# A helical minibinder against a bacterial MEKHLA domain-containing protein

The starting design is a 64-residue minibinder that lays two helices against a bacterial MEKHLA domain-containing protein. All structures and binding effects described here are model predictions, and none is an experimental finding.

Target: MNLASFPWLEAEIIRHSLRLIKSYQHWTGKPLTGDAPSPAEIAHDLFHASFVLLSHGTETDPVLNYGNQPALDLWETTWPELTAMPSRLTAEPHERQSRTQLLHQAAQQHYIQNYQGIRISTTGRRFRISNAEIWDIWDEQEQKCGQAAKFSHWEWL

Starting design: SNEEKIRSLPRDLEQAFRELPEIKQAMKRNPGDREKMAELGRQRRENTEKIEDLVAEIQRRAAQ

The predicted pose of the binder on its target:
């Protein structure tokens, strides 16, 4: 069975999808997705959303732990490759210090919006993102377990 | 066969998800028709149950 087309089916990824949505609702008061009746449908809808969504964990030099289909398409990569990648590699070296400072600010505020920056795909193509939102991901005990970013607009440079 | 069922799981799941917008669209076309809306509601619940069953089966197979 080829599950590469369905990374969102893993039980851990379904749980993570619920955390992303609940945390986004908590910090913003807005729904991240529509009203699907089951966790699997929620995870499916998030994976196929019209916006780009990424997240990483809380370890030092965090590794990406989620990217929906638009994220995989934009970074020109696959789920196994993306989820093995340090999140700092989504930005070119010149942009990494600025990105690090922003993520530290986002962690202190728990939610920021209107972020703009330059990122680079795994094949070396550069693009500008705009109106990005960044929020803290809470687990079921309301402990921070990661940080997420979402944006709907970008352009190749 | 059991192997054929396992091979069809991804396609069956994709098909179940493709049916969902069709049910929702039919609900939009039949406002006020109580019998049709009740039938569509049953179809939606059956579709959700099918999705849950397929996902659970895929997860069980992946754990083996």
């Amino acid at each position: 069975m080829n599950l590469a087309s369905f990374p969102w089916l893993e039980a851990e990824i379904i749980r993570h999808s619920l955390r992303l949505i609940k945390s986004y609702q908590h910090w913003t008061g807005k729904p991240l997705t529509g009203d699907a009746p089951s966790p699997a449908e929620i995870a499916h809808d998030l994976f196929h959303a019209s916006f780009v969504l990424l997240s990483h964990g809380t370890e030092t030099d965090p590794v990406l732990n989620y990217g929906n289909q638009p994220a995989l398409d934009l970074w020109e990569t696959t789920w196994p490759e993306l989820t093995a990648m340090p999140s700092r590699l989504t930005a070119e070296p010149h942009e990494r210090q600025s990105r690090t400072q922003l993520l530290h600010q986002a962690a202190q505020q728990h939610y920021i919006q209107n972020y703009q920056g330059i990122r680079i795909s795994t094949t070396g193509r550069r693009f500008r993102i705009s109106n990005a939102e960044i929020w803290d991901i809470w687990d079921e005990q309301e402990q921070k377990c990661g940080q997420a970013a979402k944006f709907s607009h970008w352009e190749w440079l | 066969s059991n192997e054929e069922k396992i091979r069809s799981l991804p396609r069956d799941l994709e098909q179940a998800f493709r049916e969902l917008p069709e049910i929702k669209q039919a609900m939009k076309r039949n406002p006020g028709d109580r019998e049709k809306m009740a039938e569509l509601g049953r179809q939606r619940r059956e579709n959700t149950e099918k999705i849950e069953d397929l996902v659970a089966e895929i997860q069980r197979r992946a754990a083996q």

On binder helix 1, L9, P10, L13 and E14 cover a hydrophobic patch formed by target M1, F6, W8 and L9, while binder F17 rests against target W8, E41 and H44. On helix 2, R44, T48, I51 and E52 follow the target's P37 to E41 stretch. Binder V55, I58 and Q59 then gather around target L9.

## Along the two helices

Trial 1 combines I to L at position 6 with E to Q at position 52. The variant's predicted affinity sinks below the baseline, here the starting design. Binder I6 grazed target M1 and binder E52 lay against target S38. The variant cannot be placed reliably, so the cost of these conservative mutations goes unexplained.

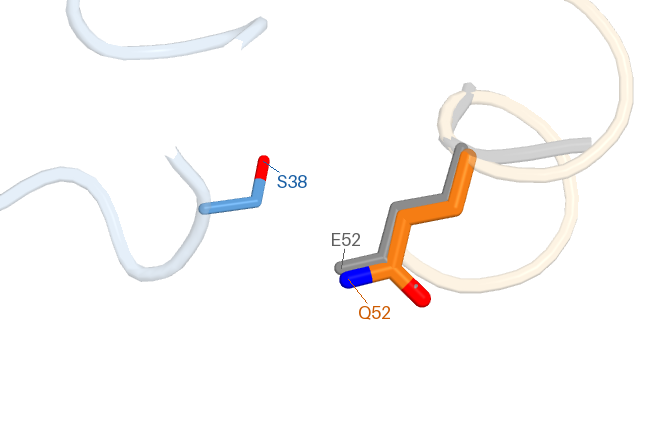
E to Q at position 52 beside target S38, with the old side chain gray, the new one orange and the target blue. Only one of the repeated predictions is pictured each time, with dashes for its possible hydrogen bonds; some don't hold up in repeat predictions, and the text doesn't count them.

Trial 2 changes P to W at position 10, and the computed outcome is a large loss of binding. Proline sat against target M1 and F6, whereas tryptophan yields no dependable pose. Its indole is probably too bulky for this spot.

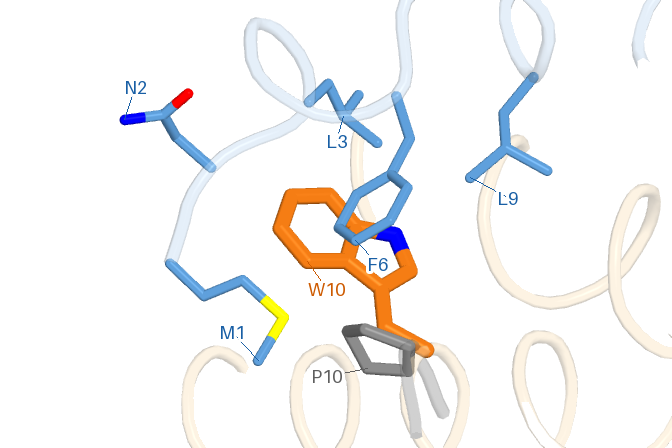
P to W at position 10, with target M1, N2, L3, F6 and L9.

Trial 3 pairs E to Y at position 14 with V to S at position 55. The takeaway is that predicted binding deteriorates sharply. The glutamate touched target F6, and the valine target L9 and A40. Serine may cover that nonpolar surface poorly, but no clear complex emerges and tyrosine could also be responsible.

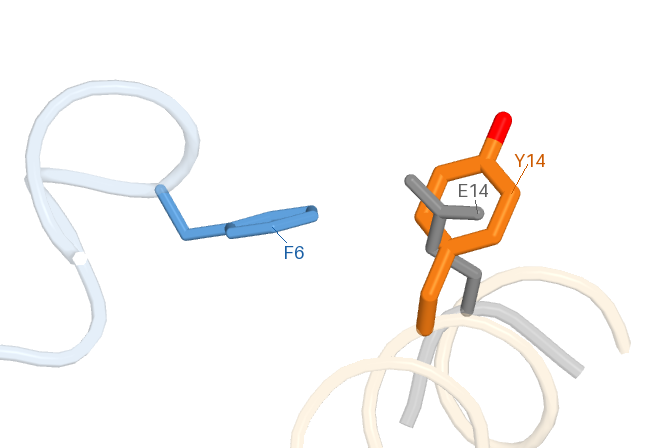
E to Y at position 14, with target F6.

## Around target E41 and the periphery

In trial 4, with F to L at position 17, the binder is predicted to bind less tightly. Leucine still reaches target W8 and H44 but loses target E41, whose hydrogen bond to binder T48 also goes. A new bond from binder K24 to the backbone of target D35 apparently fails to compensate. The broad ring may help hold the target glutamate in place.

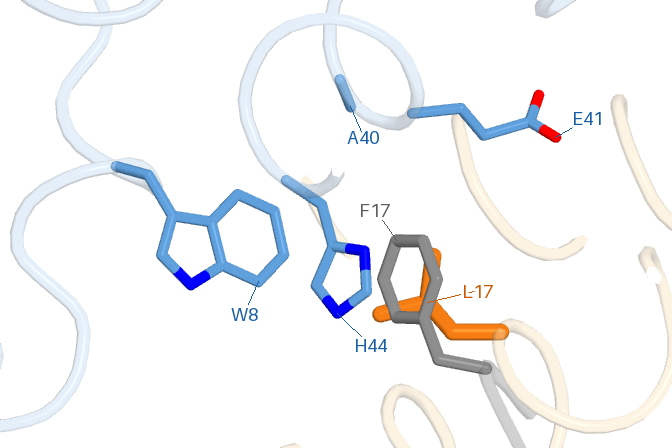
F to L at position 17, with target W8, A40, E41 and H44.

Given R to A at position 7, the trial 5 variant is expected to roughly equal the baseline. Neither side chain touches the target consistently, which may explain the tolerance. Binder L20 now meets target E41 and binder E52 hydrogen-bonds to target S38, but the mutation is not kept.

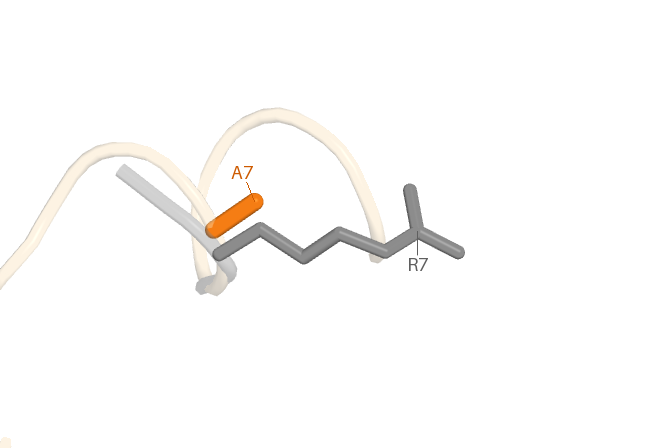
R to A at position 7, with no target residue near enough to draw.

Trial 6 makes T to I at position 48, and modelled binding is impaired. Threonine leaned on target P37 and hydrogen-bonded to target E41. Isoleucine has no hydroxyl to offer that carboxylate, a plausible cause, although its placement is uncertain.

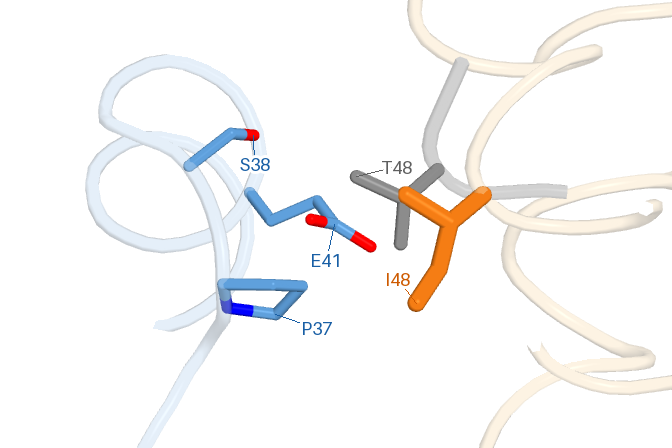
T to I at position 48, with target P37, S38 and E41.

Trial 7 joins A to K at position 38 with T to S at position 48. Predicted affinity stays about level with the baseline, which is retained. Binder position 38 makes no lasting contact either way. Serine keeps the bond to target E41 but leaves target P37, and binder E14 slips off target F6. Set beside trial 6, this suggests that threonine's hydroxyl matters more than its methyl.

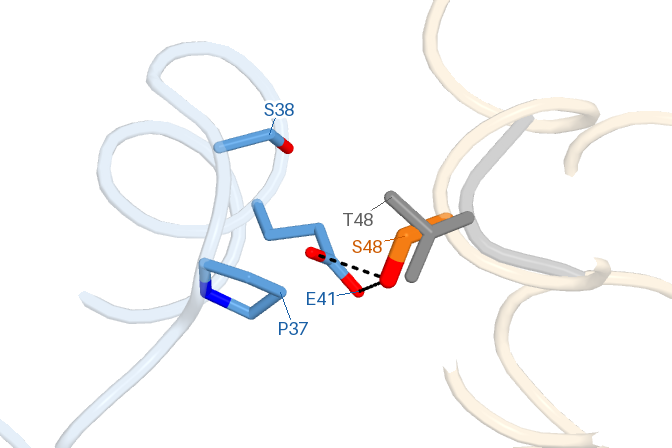
T to S at position 48, with target P37, S38 and E41.

## Around target L9, S38 and A40

Trial 8 brings E to R at position 52 and V to A at position 55. The outcome is a predicted loss of binding. The old side chains covered target S38, L9 and A40, and the new ones cannot be located with confidence. Either the reversed charge or the smaller nonpolar surface could be at fault.

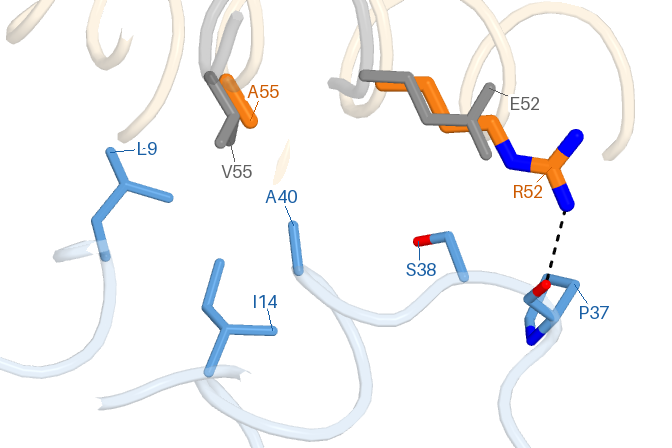
V to A at position 55 and E to R at position 52, with target L9, S38 and A40.

Trial 9 makes L to M at position 13 and V to L at position 55. Here, computed binding deteriorates badly. Binder L13 and V55 both met target L9, one beside target W8 and the other beside target A40. The replacements are hydrophobic yet give no convincing pose, hinting that shape matters too.

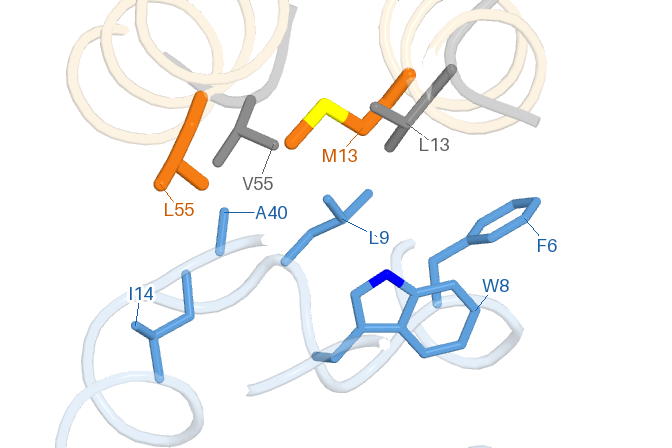
V to L at position 55 and L to M at position 13, with target W8, L9 and A40.

With F to L at position 17 and E to V at position 52, the trial 10 binder is predicted to bind far less tightly. Its arrangement is unresolved. The leucine alone cost less in trial 4, so valine probably adds damage, perhaps because it suits the polar target S38 less well than glutamate did.

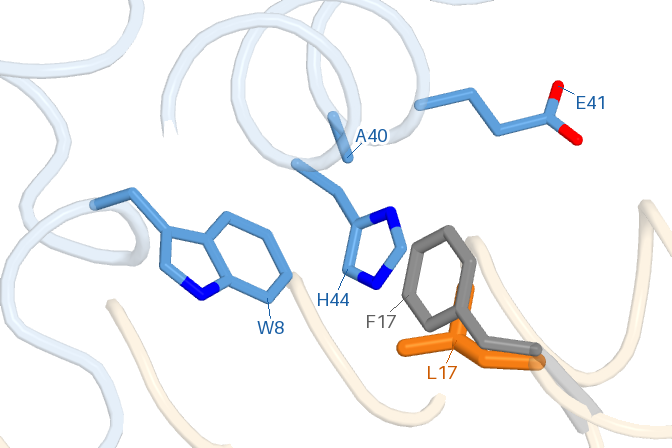
F to L at position 17, laid onto the baseline's pose, with target W8, A40, E41 and H44.

## The target's N-terminal patch

Given P to V at position 10 and E to I at position 14, the trial 11 variant is expected to surpass the baseline, and both mutations carry forward. Valine keeps proline's contact with target F6 but not target M1, while isoleucine only brushes the ring that glutamate lay against. Target M1 gains binder E3 and loses binder I58. Removing a helical proline or a charge beside nonpolar surface could help, but the contacts do not settle which.

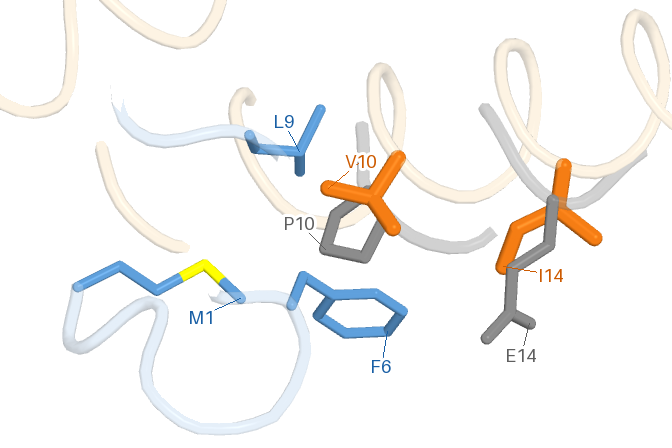
P to V at position 10 and E to I at position 14, with target M1, F6 and L9.

Under V to L at position 10, in trial 12, predicted binding is improved, and leucine joins the baseline. Both residues sit against target F6, so no new partner explains it. Leucine favors helices more than valine and may fit the patch better without tryptophan's bulk.

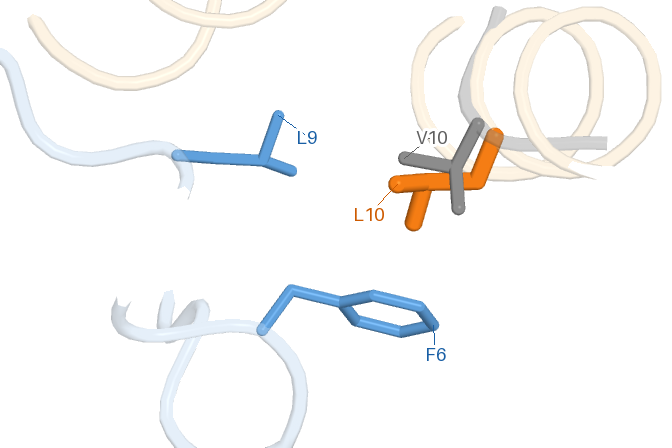
V to L at position 10, with target F6 and L9.

Trial 13 combines R to A at position 7 with N to A at position 47. Predicted affinity rises above the baseline, and both are kept. Binder A7 now skims target M1, while position 47 still lacks a steady contact. Binder L10 spreads onto target M1, N2 and L3, as binder E3 and I6 release target M1 and binder I58 leaves target L3. The alanines may stabilize the helices, but neither earns sole credit, since trial 5 used a different background.

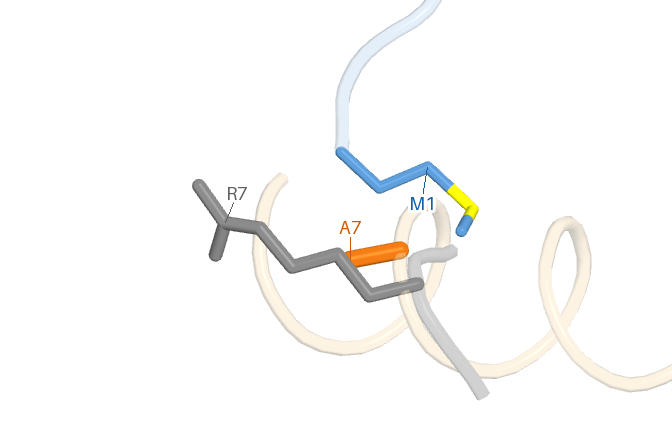
R to A at position 7, with target M1.

## The C-terminal part of helix 2

Trial 14 makes R to E at position 11 and Q to V at position 59. The modelled outcome is a large loss of binding. Arginine lay against target M1, and glutamine hydrogen-bonded to the backbone of target L9. A valine side chain cannot make that bond, though with no trustworthy pose the charge reversal remains suspect too.

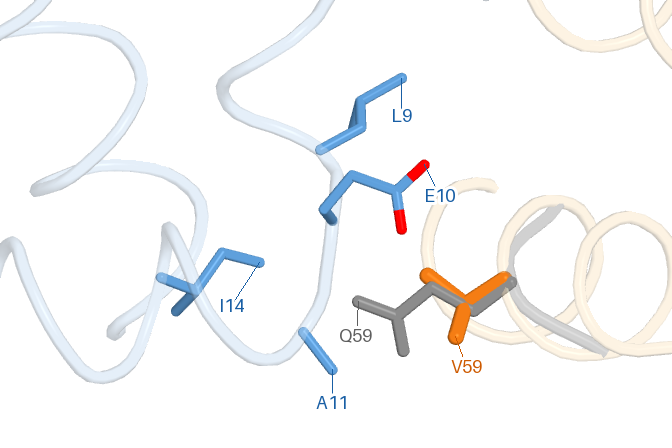
Q to V at position 59, laid onto the baseline's pose, with target L9, E10, A11 and I14.

For trial 15, I to P at position 51 plus I to V at position 58, the takeaway is a steep fall in predicted binding. The isoleucines met target E41 and L9 respectively, and the new contacts are uncertain. Proline probably disrupts helix 2, and the shorter valine may also contribute.

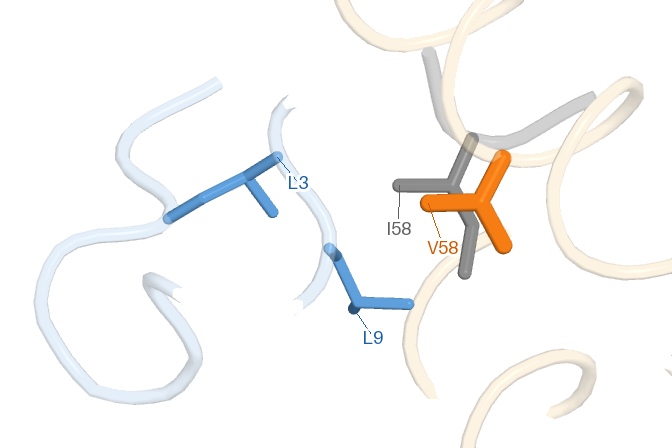
I to V at position 58, with target L3 and L9.

With E to N at position 52 and V to I at position 55, the trial 16 binder is expected to hold less tightly. Asparagine loses glutamate's hydrogen bond to target S38 and only grazes target S38 and A40. Isoleucine keeps target L9 but trades target A40 for W8. Either shift might outweigh the new packing of binder T48 against target E41.

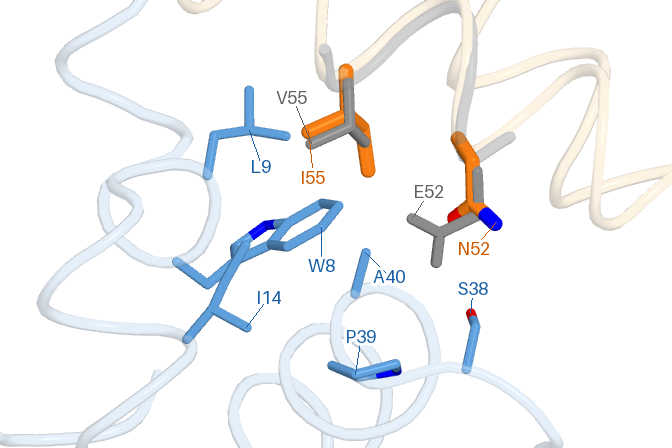
V to I at position 55 and E to N at position 52, with target W8, L9, S38 and A40.

## The whole interface

The best design comes from trial 13 and is predicted to bind far better than the start. It carries R to A at position 7, P to L at position 10, E to I at position 14 and N to A at position 47.

Final design: SNEEKIASLLRDLIQAFRELPEIKQAMKRNPGDREKMAELGRQRREATEKIEDLVAEIQRRAAQ

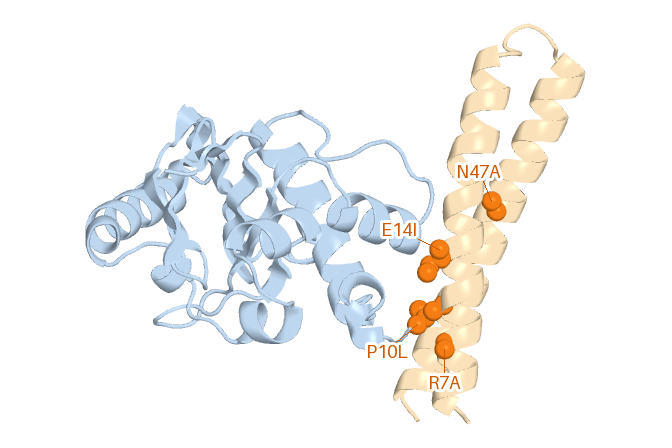
The final complex, with the target pale blue, the binder pale orange and side chains that differ from the start as orange spheres.

On helix 1, the predictions favor medium-sized aliphatic side chains over the target's N-terminal patch, most clearly leucine at position 10, accompanied by binder I6, L13 and I14. They prefer phenylalanine to leucine at position 17, against target W8, E41 and H44.

On helix 2, they favor a small hydroxyl side chain at position 48 for target E41, which also forms a salt bridge with binder R44 in the final model. Paired mutations suggest, less firmly, keeping binder I51, V55 and I58 for packing, binder E52 for target S38, and binder Q59 for the backbone of target L9.

The predictions argue against tryptophan at position 10 and isoleucine at position 48, and more tentatively against proline within helix 2 or any resizing of the valine at position 55.